The binder covered a surface of the iron-sulfur cluster assembly protein CyaY from Thioalkalivibrio that was formed mainly by β-strands. An exposed tryptophan lay among aliphatic and polar side chains, bordered by two helical alanines and an arginine on a loop.

The target sequence was: MSQPSFAVFAEQTLDEIYNRLSDQDGLDDLDIDLIDGVLTLEFEDGAQMILNRQEAAQQIWLSSPEGPAHFGYNEDEDAWLDDRNGDDLHETVARVIGQKLGVRVEL

The starting design, a helical minibinder of 83 residues, was: SPSRREQLLRALERNADVAEDAFETLQEIFGGDQNAALDAFREYMRPIMRRLEKEIIDELLADQGFRNFLAARLREQRRRRAQ

Computed backbone of the complex, before any changes:
Amino acid sequence: MSQPSFAVFAEQTLDEIYNRLSDQDGLDDLDIDLIDGVLTLEFEDGAQMILNRQEAAQQIWLSSPEGPAHFGYNEDEDAWLDDRNGDDLHETVARVIGQKLGVRVEL
Amino acid sequence: SPSRREQLLRALERNADVAEDAFETLQEIFGGDQNAALDAFREYMRPIMRRLEKEIIDELLADQGFRNFLAARLREQRRRRAQ
């Protein structure tokens, strides 16, 4: 499958995550913004998730209460995968939000 | 409030962990080219730090003690100009 440039593809991925979270019911306690290519989620207790692209690594980098994670795009899996444990980006974000809020999150 | 101060301290600690991991990773990517690693680090951290800076400023401006300090400093400056 032909891919756009990394910067465009990563930005589209963050846009998609932002939009899907914004459309989901049950996330009223989650403050979500996407500003200057940085997706930030803030919980009521002050915990944060921050996703940003890292051009030099060709990855999307996540900071969360679980710590930093680096996701590279795997063309065979058609997925952004954590370069240390292989976890999917969407599944990771949904899991962390779900654990914090006690709700089911689908991404 | 102590609750908001604790939240800010957690954000600072989290950003320190992010910065350490980012810098170590970028050093590895650039193979010891310190200038390239620092440039990439600066660009990565810039929007993250701008958000933290805004949160710190907002917390300071919400603090009545800090606002009282500023008001007192402004009154003192006006007295000096009137002399």

Helices 2 and 3 of the binder supplied most of the interface. Each mutant was made from, and compared with, the best design up to that point, termed the reference. All structures, and all judgements of whether a replacement strengthened, weakened or preserved binding, came from computation rather than measurement.

## Glutamine 7 to aspartate

Incorporating the replacement of glutamine 7 to aspartate was predicted not to alter affinity. Gln7, on helix 1, only grazed Glu44 and Asp45 of the target, and Asp7 grazed Asp45 alone. The added negative charge was probably too peripheral for repulsion to matter, and the starting design remained the reference.

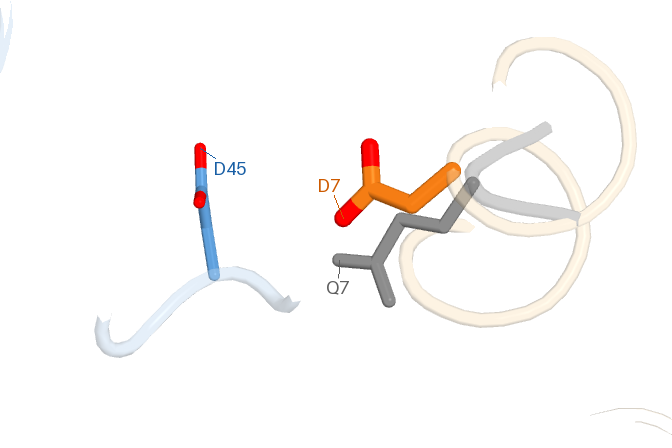
Glutamine 7 to aspartate, with the old binder laid onto the new pose, showing the old side chain in gray, the new one in orange and target Asp45 in blue. Throughout, dashed lines are the polar contacts of just the one model drawn; some don't hold up in repeat predictions, and the text doesn't count them.

## Tyrosine 44 to glutamine

Carrying tyrosine 44 to glutamine, the binder formed a far stronger predicted interaction than did the reference. Tyr44, on helix 3, had rested against target Asn52 and Trp61. Gln44 kept the tryptophan contact and formed hydrogen bonds to target Asn52 and Gln54, suggesting that an amide, as both donor and acceptor, suited these polar strand residues better than a bulky ring.

Elsewhere, binder Val18 and Arg51 gained contacts with target Pro68 and Gln48, respectively, while binder Ala22 drew away from Trp61. This mutant became the reference.

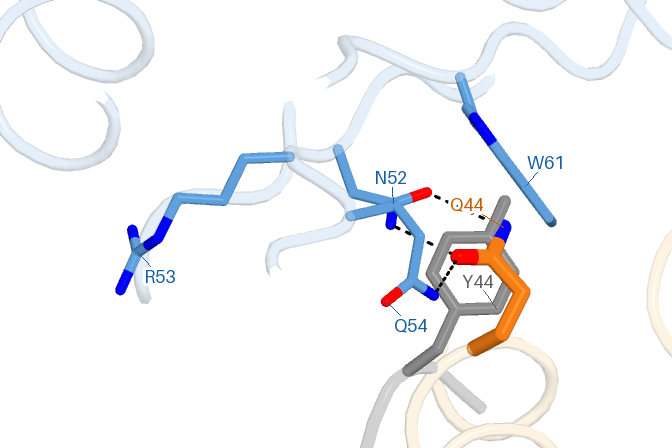
Tyrosine 44 to glutamine, with target Asn52, Arg53, Gln54 and Trp61.

## Isoleucine 29 to tyrosine

The modeled complex suggested that isoleucine 29 to tyrosine loosened binding relative to the reference. Ile29, on helix 2, lay against both Ala56 and Ala57 of the target, whereas Tyr29 reached only Ala57. A compact aliphatic group apparently fitted the two methyl groups better than a long aromatic one, and isoleucine was retained.

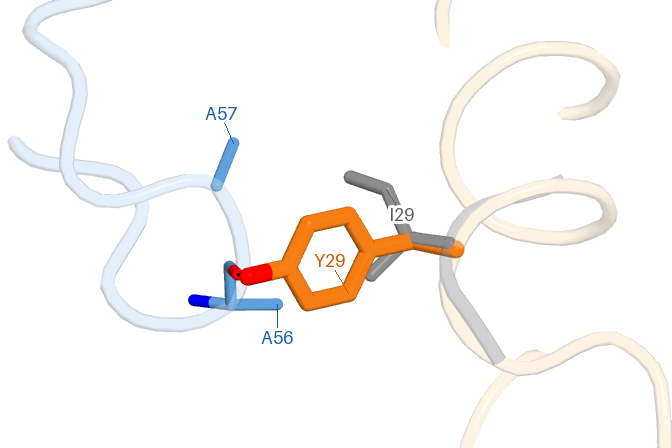
Isoleucine 29 to tyrosine, beside target Ala56 and Ala57.

## Isoleucine 48 to histidine

The sequence containing isoleucine 48 to histidine was predicted to bind the target more tightly. Both side chains, on helix 3, sat against target Ile50, and binder Val18 lost its contacts with target Ser63 and Pro68. The flat imidazole ring may have fitted the strand surface better, but the contacts did not explain the gain. The mutant became the reference, now carrying Gln44 and His48.

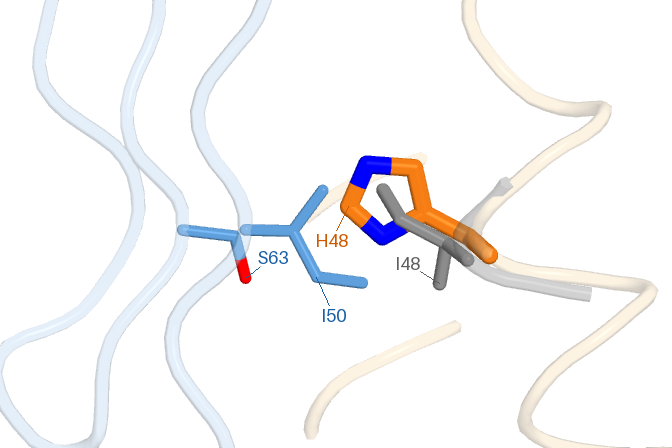
Isoleucine 48 to histidine, with target Ile50 and Ser63.

## Glutamine 7 to methionine

Following the replacement of glutamine 7 to methionine, the complex was computed to be equally stable. In this reference, Gln7 touched target Asp45 and hydrogen-bonded to its backbone, while Met7 merely brushed target Asp45 and Gly46. The lost bond seemed to be worth little, as is common where water competes for polar groups. The replacement was not kept.

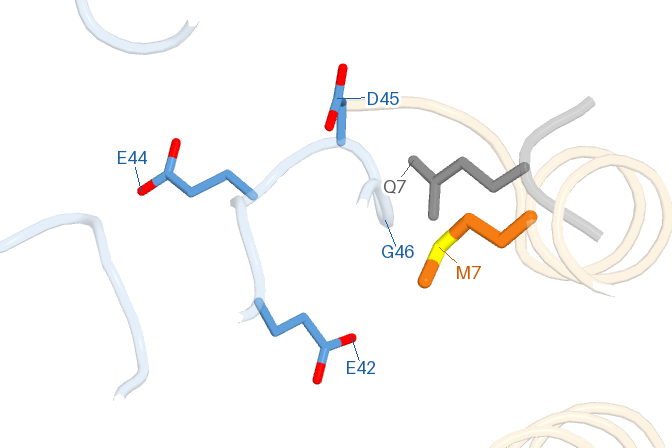
Glutamine 7 to methionine, near target Glu42, Glu44, Asp45 and Gly46.

## Aspartate 21 to leucine

Incorporating aspartate 21 to leucine was predicted to reduce affinity. Asp21, on helix 2, lay against target Pro68, hydrogen-bonded to His70 and formed a salt bridge with Arg84. Leu21 touched Pro68 and His70 but could make neither polar interaction.

Binder Val18 and Ala22 regained contact with target Pro68 and Trp61, respectively, and binder Arg51 left target Thr40. The added nonpolar contact evidently did not compensate for the carboxylate, and Asp21 stayed.

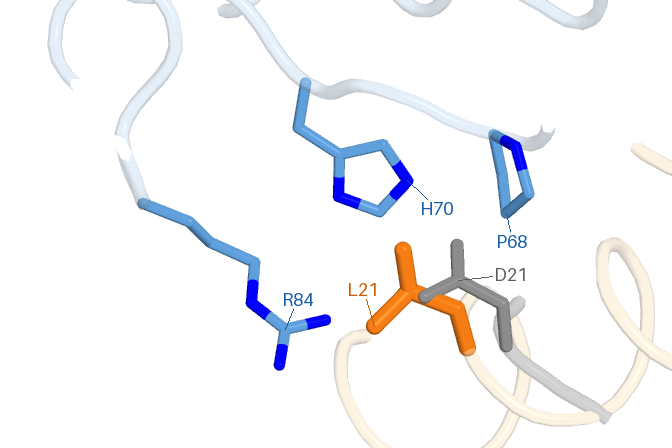
Aspartate 21 to leucine, with target Pro68, His70 and Arg84.

## Arginine 73 to tryptophan

Carrying arginine 73 to tryptophan, the binder was predicted to interact with the target far more strongly than the reference did. Neither residue, on helix 5, made a lasting contact with the target. Elsewhere, binder Asp17 came to rest on target Pro68, while binder Arg51 lost its salt bridge to target Glu42 and its contacts with target Thr40 and Gln48.

These shifts did not account for so large a gain, although an indirect effect on the binder's fold or orientation was possible. Trp73 joined Gln44 and His48 in the new reference.

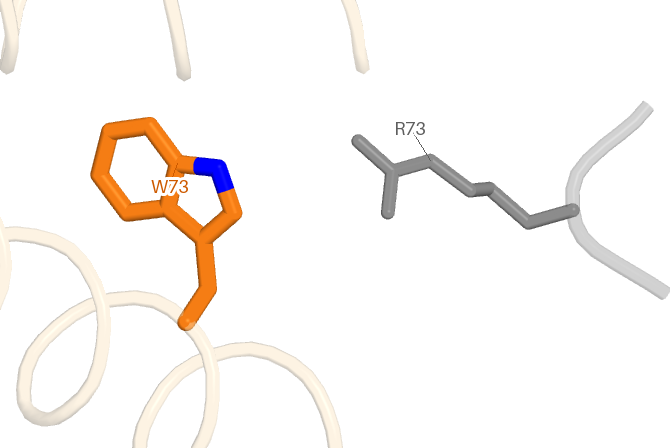
Arginine 73 to tryptophan, with the old binder laid onto the new pose and no target residue near enough to be drawn.

## Threonine 25 to aspartate

According to the modeled complex, threonine 25 to aspartate loosened binding. Thr25, on helix 2, lay against target Trp61 and His70. Asp25 kept both contacts and added a hydrogen bond to His70 and a salt bridge to target Arg84. These bonds may have been outweighed by the cost of partly burying a charge beside the tryptophan, one helical turn from the binder's own Asp21. The reference was unchanged.

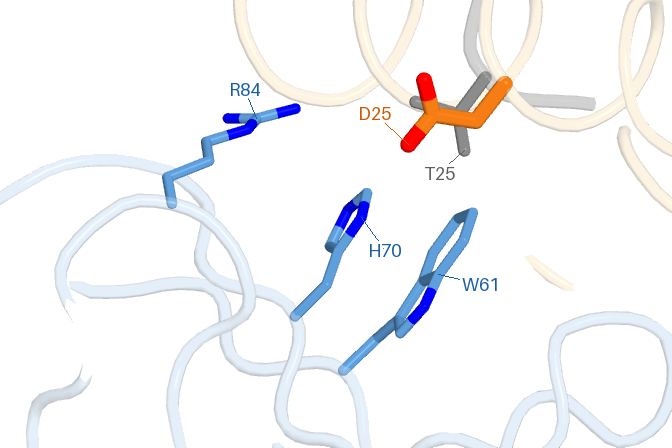
Threonine 25 to aspartate, with target Trp61, His70 and Arg84.

## Glutamine 44 to threonine

The sequence containing glutamine 44 to threonine bound more loosely in the prediction. Thr44 preserved the contact with target Trp61 and the hydrogen bond to Gln54, but lost the bond to Asn52. The shorter side chain presumably could not span both target amides, and Gln44 was retained.

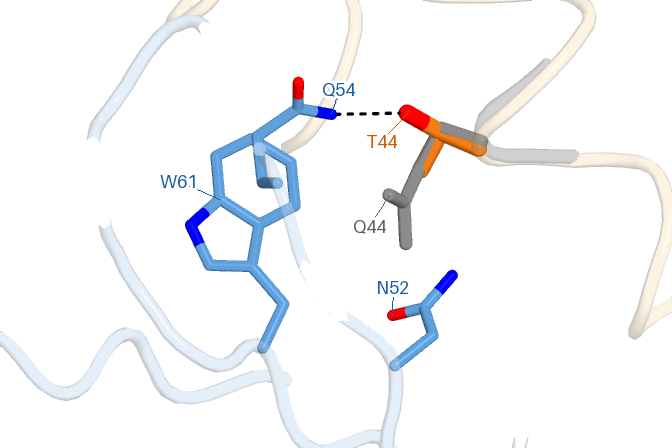
Glutamine 44 to threonine, with target Asn52, Gln54 and Trp61.

## Threonine 25 to proline

Following threonine 25 to proline, the modeled complex was less stable. Where threonine had sat against target Trp61 and His70, Pro25 scarcely reached either. Proline also lacks a backbone amide hydrogen and may have distorted helix 2, which carried much of the interface. The replacement was discarded.

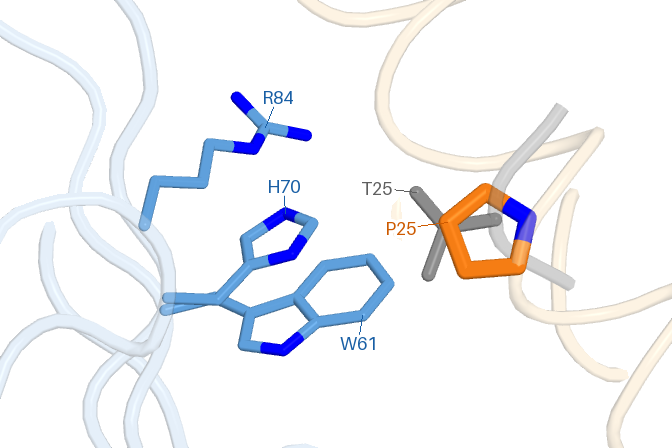
Threonine 25 to proline, near target Trp61, His70 and Arg84.

## Proline 47 to valine

Incorporating proline 47 to valine was predicted to reduce affinity greatly. Pro47, on helix 3, lay against target Val38, and Val47 kept that contact while adding target Asn52. Binder Ala22 also regained target Trp61, but binder His48 lost target Ile50 and binder Asp17 lost target Pro68.

Changes on both helices suggested that the binder had shifted, perhaps because proline shaped helix 3 in a way that seated the neighboring histidine. Pro47 was kept.

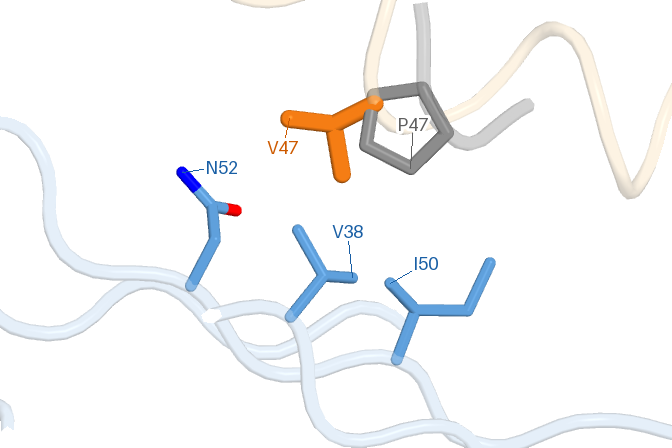
Proline 47 to valine, with target Val38, Ile50 and Asn52.

## Leucine 26 to phenylalanine

Carrying leucine 26 to phenylalanine, the binder formed an interaction whose predicted strength matched that of the reference. Leu26, on helix 2, contacted target Gln54 and Trp61, and Phe26 reached Ala56 as well. The site appeared to have room for a larger hydrophobic group without rewarding it, and leucine remained.

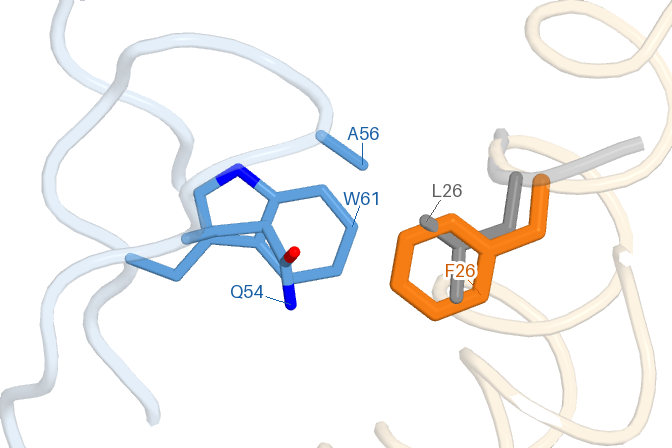
Leucine 26 to phenylalanine, with target Gln54, Ala56 and Trp61.

## Threonine 25 to serine

The modeled complex suggested that threonine 25 to serine did not appreciably change binding. Ser25 stayed against target Trp61 but gave up threonine's contact with target His70. Taken with the aspartate and proline mutants, this implied that a small, uncharged residue sufficed if it preserved the helix and met the tryptophan. The reference kept Thr25.

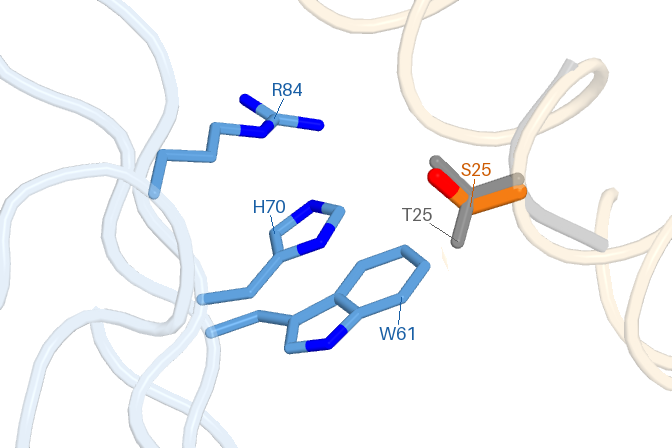
Threonine 25 to serine, with target Trp61, His70 and Arg84.

## Alanine 22 to lysine

The sequence containing alanine 22 to lysine was computed to bind far more loosely. Ala22, on helix 2, only skimmed target Trp61, whereas Lys22 pressed against it. Binder Gln44 exchanged its hydrogen bond to target Gln54 for one to the backbone of target Arg53, and binder Asp17 lost target Pro68. The long, charged side chain probably crowded the center of the interface and displaced better contacts. Alanine was retained.

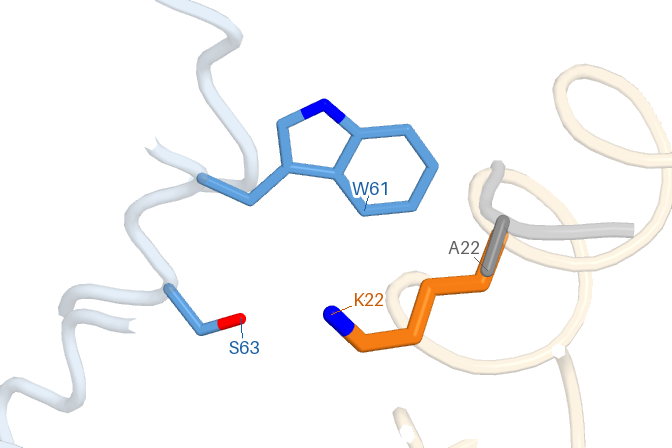
Alanine 22 to lysine, beside target Trp61 and Ser63.

## Asparagine 35 to glutamate

Following asparagine 35 to glutamate, the predicted stability of the complex was about the same. Neither side chain, on helix 3, engaged the target consistently, which probably explained why the added charge was tolerated. The replacement was not carried forward.

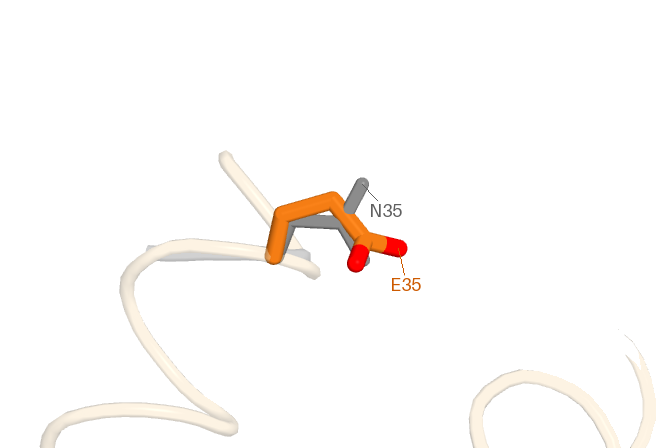
Asparagine 35 to glutamate, with no target residue close enough to be shown.

## Glutamine 44 to methionine

Incorporating glutamine 44 to methionine sharply reduced the predicted affinity. Met44 still lay against target Trp61, but the hydrogen bonds to Asn52 and Gln54 were gone. Because methionine resembles glutamine in length and flexibility, the result pointed to the amide as the important feature, in agreement with the tyrosine and threonine variants. Gln44 stayed.

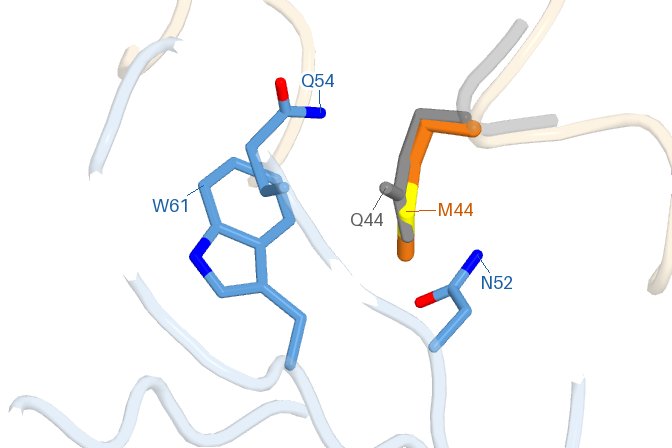
Glutamine 44 to methionine, with target Asn52, Gln54 and Trp61.

## Requirements of the CyaY surface

The best design of the series combined tyrosine 44 to glutamine, isoleucine 48 to histidine and arginine 73 to tryptophan. It was predicted to bind far more tightly than the starting design, and its interface was modeled with confidence.

Its sequence was: SPSRREQLLRALERNADVAEDAFETLQEIFGGDQNAALDAFREQMRPHMRRLEKEIIDELLADQGFRNFLAAWLREQRRRRAQ

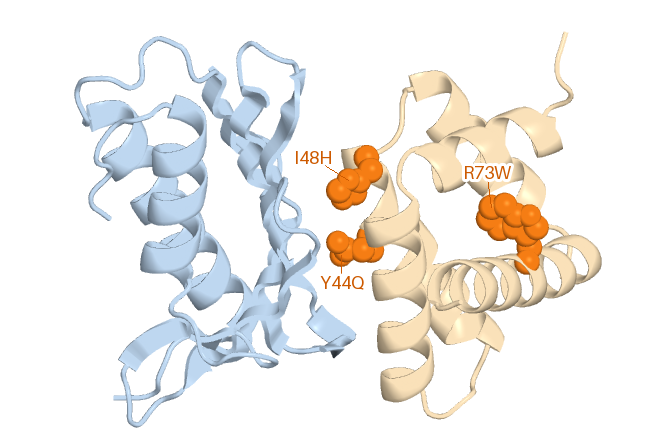
The whole final complex, with the target in pale blue, the binder in pale orange and the side chains that differ from the start as orange spheres.

The predictions favored a binder that surrounded target Trp61 with uncharged side chains and satisfied the polar groups nearby. Glutamine was preferred at binder position 44, where it bridged target Asn52 and Gln54 as tyrosine, threonine and methionine did not. Aspartate was preferred to leucine at position 21, facing target His70 and Arg84.

Against the tryptophan, the models favored a small alanine at binder position 22, threonine or serine at 25, and leucine or phenylalanine at 26. Binder Ile29 and Phe30 covered the target's helical alanines, while Asp17, Pro47 and His48 met target Pro68, Val38 and Ile50, respectively. Tryptophan was strongly favored at binder position 73 despite lying outside the interface, whereas positions 7 and 35 were indifferent to the replacements tried.

The predictions weighed most heavily against lysine at position 22, methionine at 44 and valine in place of Pro47, and also against aspartate or proline at 25 and tyrosine at 29. Additional contacts were not in themselves a reliable sign of tighter predicted binding.